Side-chain replacements in a minibinder against a CGNR zinc finger protein

The target is a zinc finger CGNR domain-containing protein from Actinomycetes.

Target sequence: MLIPYDVRSNIQMLVDLLNTAPGISSADDRLASPENLSRFVRDHDFSGSVDATTLDVRVASVLRERFRVVLGEDVREVVAAVNLTFDEIRVQPRLVEHDHWGWHLHAAGDRSPLGERMASDIALVLTDLIRTGDLERLRACAGDDCSAALADFTRNHSKRFCDVRSCANRTHLAASRARRASGD

Starting minibinder sequence: MEEKKKKVLEAFEKGKLFNENGSFIPLVKPLPNGKLQREKLSDLSPKEIEDLKKEIKEYLKNYELGEKFKENLEIALEVLEEAEKRGKKQ

Backbone model:
Amino acid sequence: MLIPYDVRSNIQMLVDLLNTAPGISSADDRLASPENLSRFVRDHDFSGSVDATTLDVRVASVLRERFRVVLGEDVREVVAAVNLTFDEIRVQPRLVEHDHWGWHLHAAGDRSPLGERMASDIALVLTDLIRTGDLERLRACAGDDCSAALADFTRNHSKRFCDVRSCANRTHLAASRARRASGD
Amino acid sequence: MEEKKKKVLEAFEKGKLFNENGSFIPLVKPLPNGKLQREKLSDLSPKEIEDLKKEIKEYLKNYELGEKFKENLEIALEVLEEAEKRGKKQ
């Protein structure tokens, strides 16, 4: 099943947001400052102003904590998080035409702050995934002692390890060392 | 109105900036372990209070905000104003 570019981009943005927490890609919180958040959103091609404020950082931190539930087993927890988010933000849905993708839903208003625009994009993309049965593409990394999230865009749903800590390679190296230790 | 005033009074008496209903609360801070801590008045210096008030006022003036987000910011602003007033009574 093909996932549209805008949906895939927002899935990856959510995964990258979850992985900014301390102890995943860095010992420190990678969203600790407005400058960190501004860089994050610029790297994910957000439209509108990408100059973050201290309040935007706090909102992004709440979203990061709230939406870790996507890595769990219970869709109802994700639904509750999405609905809570929709209750909190000012959603102004519009159909927007993009030259290559046709009409799609755009929820963030021009006059909404960055944190609400992030919240809107996350809630909408998760709504799409729930409706299509694709929520399972969001997974916790299978690596030992890893809390990273991953997004699986493979055709056969085969991705098991995060990119941010290179856990596929780390697991391969550990298995190779174990074979040498036991085989020698 | 009366419910909002009650929330402000409760937050101030508990030394908290936010309501407890679990809604979208922009005034928390992440801890080193990644968990969120709701900010308390005792965590803020007078300069930090001044800076946060200014940012909240700019948000309320310049953006179209969701109703719960707006209410949380209004409650936080009123709590910060009361704390600042009491600190200036010296």

All structures and binding effects described here are computed predictions, not measurements.

1. The starting design, which is the initial baseline, receives S23→Q in a loop and K68→R in helix 3. Both original residues rest against target E88. Together the replacements are predicted to stabilize the complex greatly, and the variant becomes the baseline. Q23 makes a backbone hydrogen bond with target E88, and R68 lies against target D87. Elsewhere, binder P26 gains a backbone hydrogen bond to target R58, and binder P30 meets target S61. Arginine's broad, positively charged end plausibly suits this acidic stretch of target helix, although this step cannot divide the credit between the two replacements.

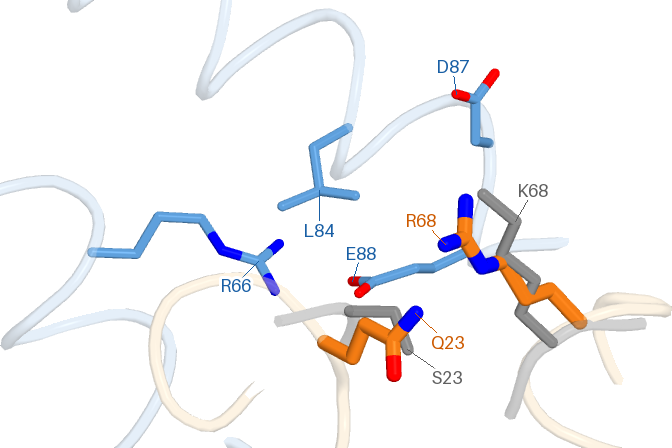
The S23→Q and K68→R replacements, with old side chains in gray, new ones in orange, and target R66, L84, D87 and E88 in blue. Each close-up shows one of several predicted models, with close polar atoms joined by dashes; a bond that most other predictions lack is treated as absent in the text.

2. N62→Q lengthens an amide side chain in binder helix 2, where the asparagine only grazes target R111. The variant ranks far worse than the baseline and is dropped. Q62 forms a backbone hydrogen bond to target R111, but binder F24 loses its packing against target V59 and L63. The local gain may come with a less favorable seating of the binder as a whole.

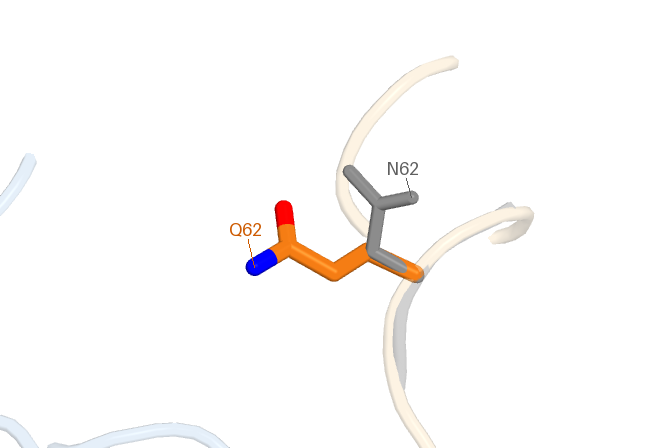
The N62→Q replacement, with no target residue near enough to be drawn.

3. R68→K returns lysine to binder helix 3, where arginine lies against target D87, while Q23 stays. This is predicted to destabilize the complex severely, so R68 is retained. No reliable binding arrangement emerges for the variant. The step shows that arginine matters when Q23 is present, and suggests that positive charge alone is insufficient: the reach and hydrogen-bonding geometry of the guanidinium group probably count too.

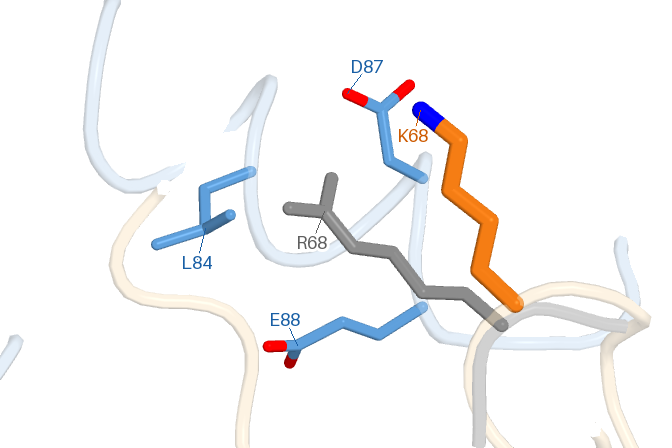
The R68→K replacement beside target L84, D87 and E88.

4. L17→P alters a binder loop residue that has no consistent contact with the target. The result ranks far worse, and leucine stays. Proline makes no consistent contact either, and the added packing of binder Y59 against target T53 does not explain the decline. Proline's constrained backbone may distort the loop.

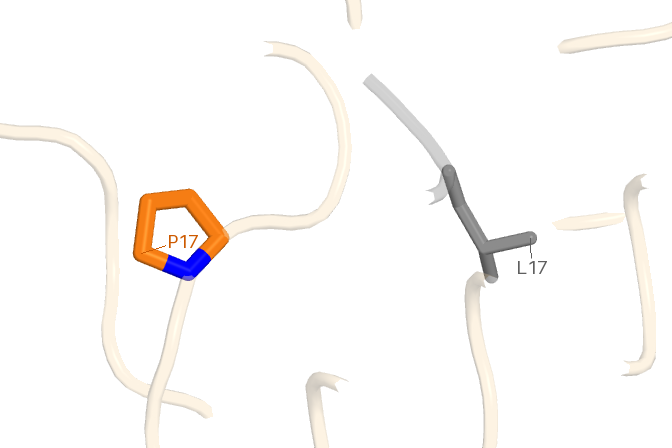
The L17→P replacement, with the old binder superimposed on the new pose and no target residue within drawing range.

5. G22→D adds an acidic side chain to a binder loop glycine that makes a backbone hydrogen bond with target R66. The replacement is predicted to destabilize the complex and is not kept. D22 has no lasting target contact. Binder Y59 gains packing against target T53, while binder F24 loses its contacts with target V59, L63 and E88. Glycine may permit a loop shape that aspartate adopts less easily, even though its charge would complement an arginine.

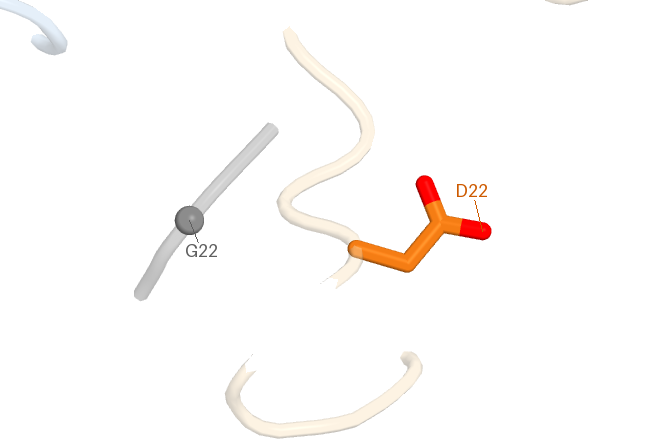
The G22→D replacement, with the old binder overlaid on the new pose and no target residue close enough to appear.

6. K29→D reverses a charge in binder strand 1, at a lysine that only brushes target R58. The design ranks far below the baseline, which stands. The variant cannot be placed on the target with confidence, so contacts offer no explanation. Aspartate is generally a poor strand former and might disturb the backbone that presents neighboring binder V28 to the target.

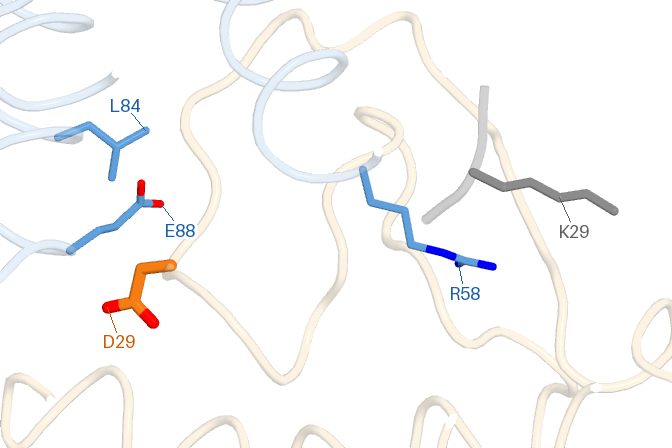
The K29→D variant laid onto the baseline pose, with target R58, L84 and E88.

7. L65→E puts a carboxylate in place of a binder loop leucine that leans on target P113. A large destabilization of the complex is predicted, and L65 is kept. The variant's position on the target is uncertain. Glutamate is probably a poor partner for the nonpolar proline ring, and it may also be repelled by nearby target E116.

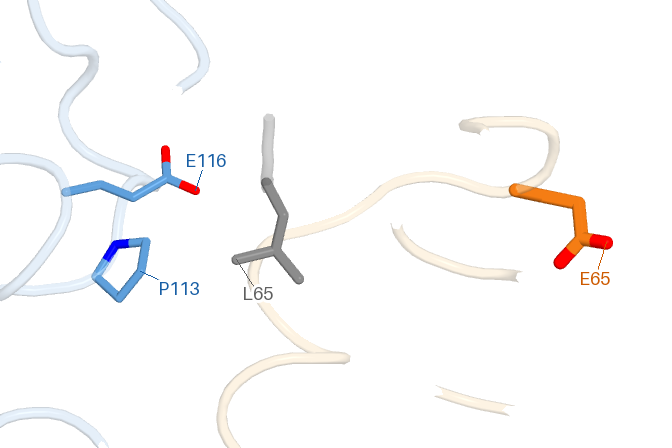
The L65→E variant superimposed on the baseline pose, next to target P113 and E116.

8. This step combines N33→Y and L36→E. Binder N33, in a loop, lightly contacts target P22, while L36, in strand 2, sits against S61, V62 and E65 of a target helix. The pair ranks far worse and is discarded. No dependable model of the complex results. Placing an acid against target V62 and E65 could sacrifice hydrophobic packing and add repulsion, but the tyrosine may also contribute.

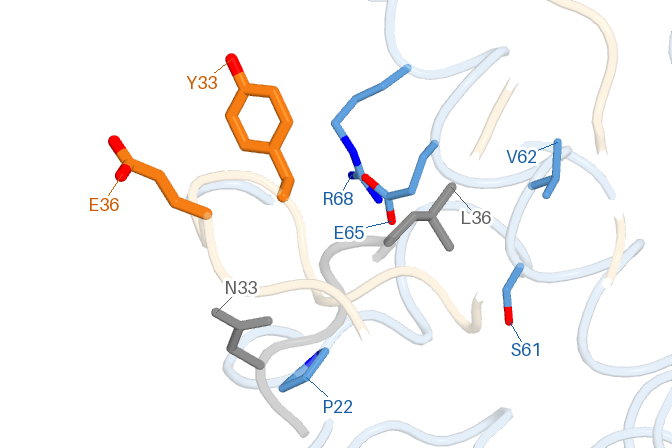
The N33→Y and L36→E replacements on the baseline pose, with target P22, S61, V62, E65 and R68.

9. N33→F changes only the binder loop asparagine that skims target P22. It is predicted to destabilize the complex strongly, leaving the baseline as it is. The binding mode is again unresolved. Both variants with an aromatic residue here fare badly, perhaps because the turn between the binder's strands prefers asparagine, which tolerates unusual backbone angles. The result also cautions against blaming step 8 on L36→E alone.

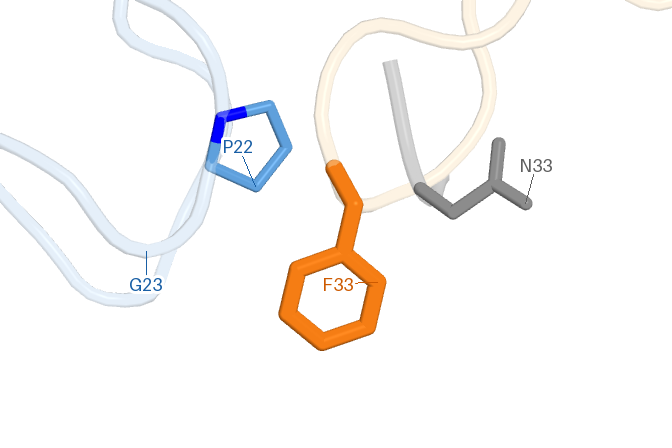
The N33→F variant overlaid on the baseline pose, near target P22 and G23.

10. F69→V shrinks a residue of binder helix 3 whose ring lies against target V59 and E116. Valine ranks much worse, so phenylalanine remains. The variant has no trustworthy docking position. A short, branched side chain probably cannot fill the space between those target residues, and valine is also less suited to a helix.

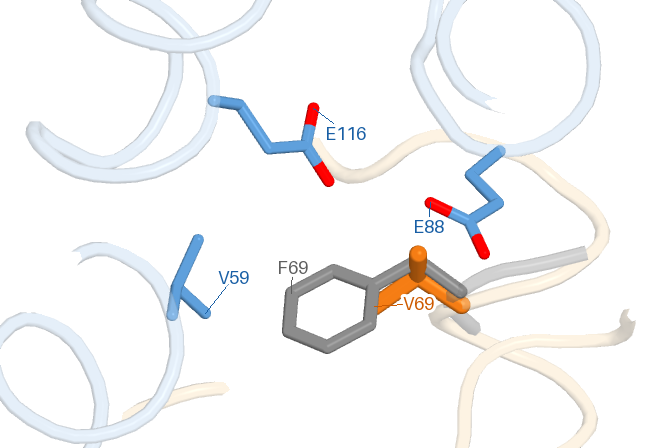
The F69→V replacement among target V59, E88 and E116.

11. V28→I and R68→K are made together. Binder V28, in strand 1, forms a backbone hydrogen bond to target R58, and binder R68 contacts target D87. The combination is predicted to destabilize the complex greatly and is not adopted. I28 keeps the hydrogen bond and adds packing against target V62, but K68 scarcely reaches target D87. Binder F24 loses its contact with target L63, and binder P26 and E55 lose hydrogen bonds to target R58 and T53, respectively. Given step 3, the lysine could account for the decline, leaving isoleucine's own effect unknown.

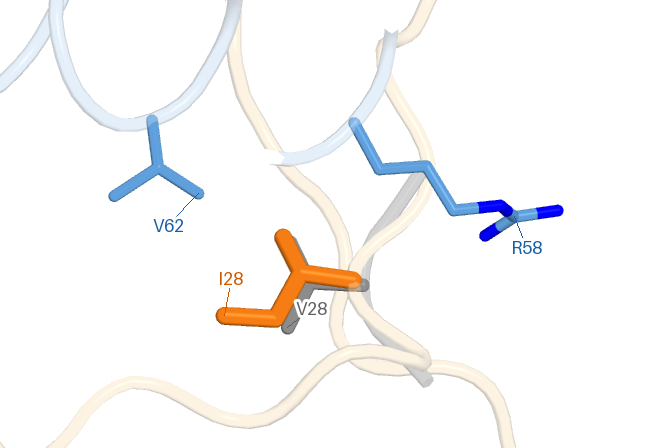
The V28→I replacement with target R58 and V62.

12. V28→I is now paired with F69→L. In the baseline, binder V28 has its backbone hydrogen bond to target R58, and binder F69 spans target V59 and E116. This design ranks far worse, and neither replacement is carried forward. Its placement on the target is unreliable. Together with step 10, this suggests that a smaller aliphatic group cannot stand in for the aromatic ring, although isoleucine may share responsibility.

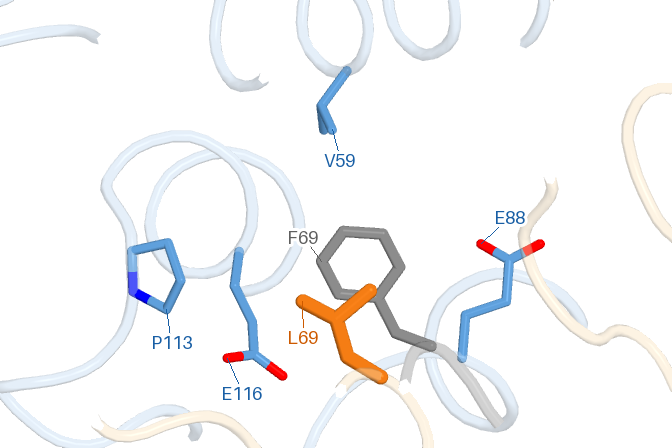
The F69→L replacement with target V59, E88, P113 and E116.

13. E39→K reverses the charge of a binder loop residue that forms a salt bridge with target R58. The prediction is a sharply destabilized complex, and E39 stays. No well-defined bound arrangement is found. The likely cause is electrostatic, since lysine removes an attraction and brings a like charge toward an arginine that also engages the binder's backbone.

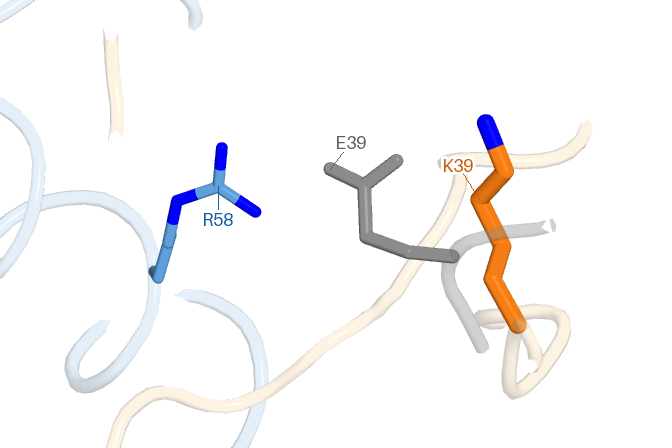
The E39→K replacement beside target R58.

14. L31→F and G34→Y introduce aromatic rings into binder strands 1 and 2. L31 has marginal contact with target D29, and G34 with target P22, D29, R64 and E65. Relative to the baseline, the variant ranks far worse and is set aside. It has no convincing fit to the target. There may be too little room for tyrosine, or the adjoining turn may need glycine's flexibility, but the two replacements are not separated.

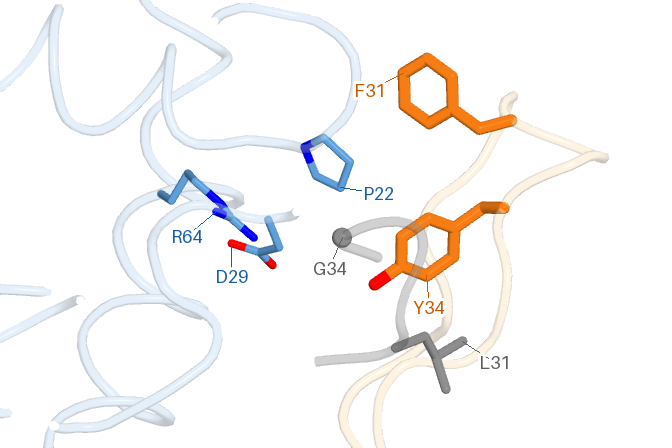
The L31→F and G34→Y replacements laid onto the baseline pose, with target P22, D29 and R64.

15. Y63→V and L65→Y redistribute bulk within one binder loop. Y63 rests on target S112 and P113, and L65 on the same proline. The pair is predicted to destabilize the complex substantially, so the baseline is unchanged. The new contacts cannot be assigned with confidence. Moving the ring along the loop may spoil the shape match to target P113, by leaving a gap at one position or crowding the other.

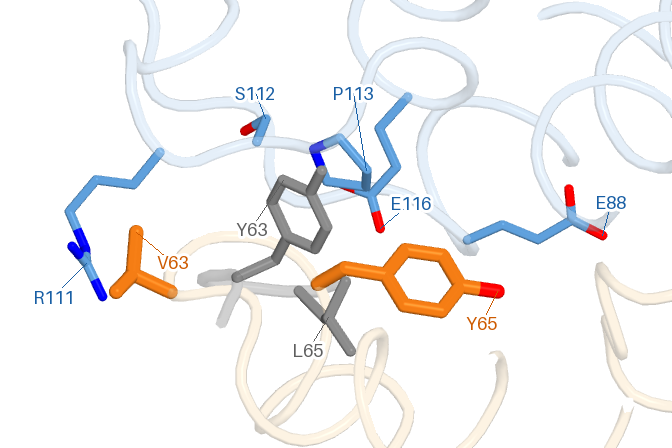
The Y63→V and L65→Y replacements on the baseline pose, with target E88, R111, S112, P113 and E116.

16. Y63→S and G66→D affect the same binder loop, where Y63 covers target S112 and P113 and G66 makes a backbone hydrogen bond to target E116. The variant ranks much worse and is not retained. How it would sit on the target is unclear. Serine presumably gives up the ring's packing, while aspartate brings negative charge close to a target glutamate; either or both could be responsible.

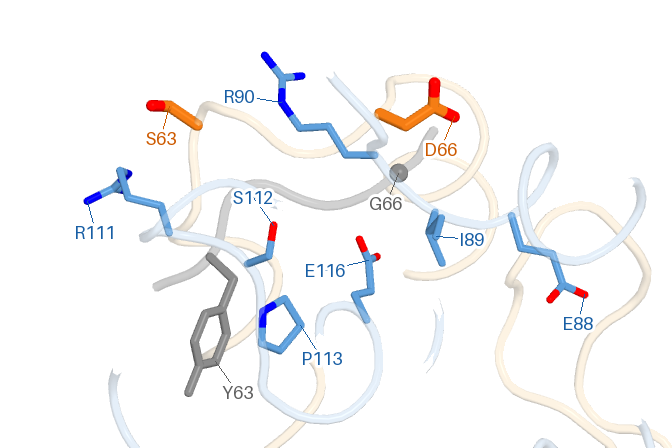
The Y63→S and G66→D replacements on the baseline pose, with target residues including R111, S112, P113 and E116.

17. R38→M removes a positive charge from binder strand 2, at a position without consistent target contact. The replacement is predicted to stabilize the complex, and the variant becomes the baseline. M38 has no consistent target contact either. Instead, binder I25 now settles against target R58, V59 and V62, while binder F24 gives up its contacts with target V59, L63 and E88. The benefit appears indirect, perhaps arising from a repositioned loop or reduced positive charge on a binder that must approach target R58. The same F24 contacts disappear in step 5, so their loss alone does not decide an outcome.

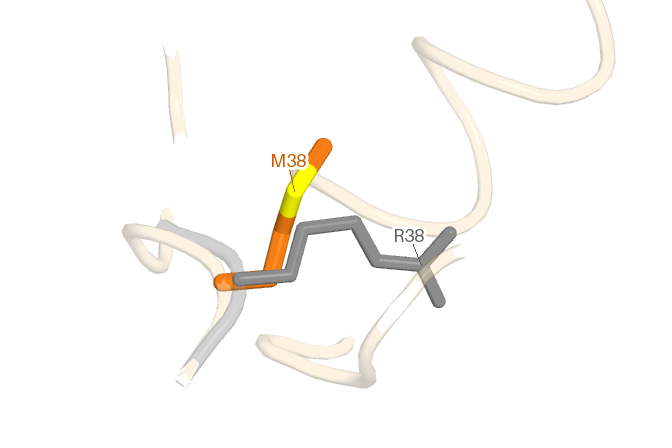
The R38→M replacement, with no target residue near enough to be shown.

18. E39→Q and L52→D move a negative charge from a binder loop to helix 2. E39 lies along target R58 and forms a salt bridge with it, whereas L52 only just reaches that arginine. The design ranks far worse than the baseline and is dropped. D52 takes over the salt bridge, and Q39 has no lasting target contact. Binder I25 loses its packing against target R58, and binder V28 loses both its backbone hydrogen bond to that residue and its contact with target V62. The relocated acid may draw the arginine away from its other partners, though neither replacement is tested alone.

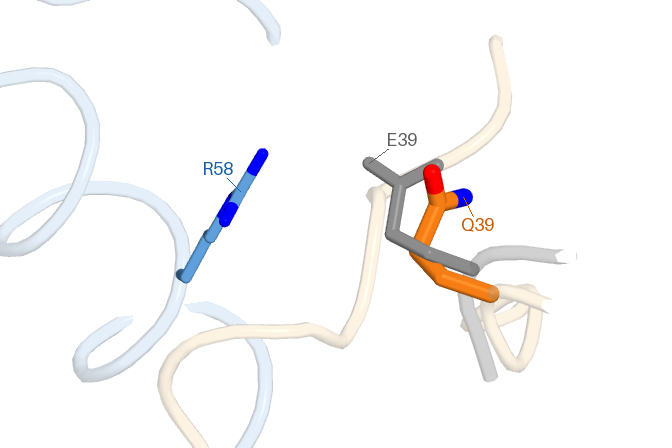
The E39→Q replacement next to target R58.

The best design overall is the baseline established in step 17, which carries S23→Q, R38→M and K68→R. It ranks far better than the starting design, and its interface is predicted with confidence.

Final minibinder sequence: MEEKKKKVLEAFEKGKLFNENGQFIPLVKPLPNGKLQMEKLSDLSPKEIEDLKKEIKEYLKNYELGERFKENLEIALEVLEEAEKRGKKQ

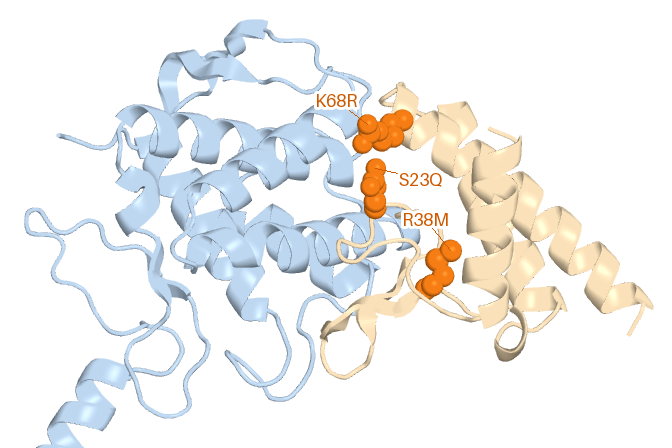
The whole final complex, with the target in pale blue, the binder in pale orange, and the side chains that differ from the start as orange spheres.

The predictions favor a binder that complements the target's charges at precise positions. Target D87 and E88 are better served by arginine than lysine at binder position 68, where it forms a salt bridge to D87 in the final model. Target R58 favors glutamate at binder position 39, accompanied by a backbone hydrogen bond with binder V28. Binder E64 also pairs with target R90 and R111, and binder E55, Y59 and L73 gather around target T53 to D56, although no step tests these residues.

Nonpolar packing supplies much of the rest. The favored design lays binder I25, V28, P30 and L36 along the target helix from R58 to E65, and sets the aromatic ring of binder F69 against target V59 and E116. It covers target P113 with tyrosine at binder position 63 and leucine at 65, and keeps glycine at 66 beside target E116. Methionine is preferred to arginine at binder position 38 despite making no steady contact, while the separate contribution of binder Q23 remains unknown.

The predictions argue against shrinking binder F69, making L65 acidic, and reversing or relocating the charge of E39. They also disfavor replacements likely to strain the binder's loops and strands, such as proline at 17, aspartate at 22 or 29, and an aromatic ring at 33. A new hydrogen bond or salt bridge is therefore best judged together with the modelled contacts that are lost when it forms.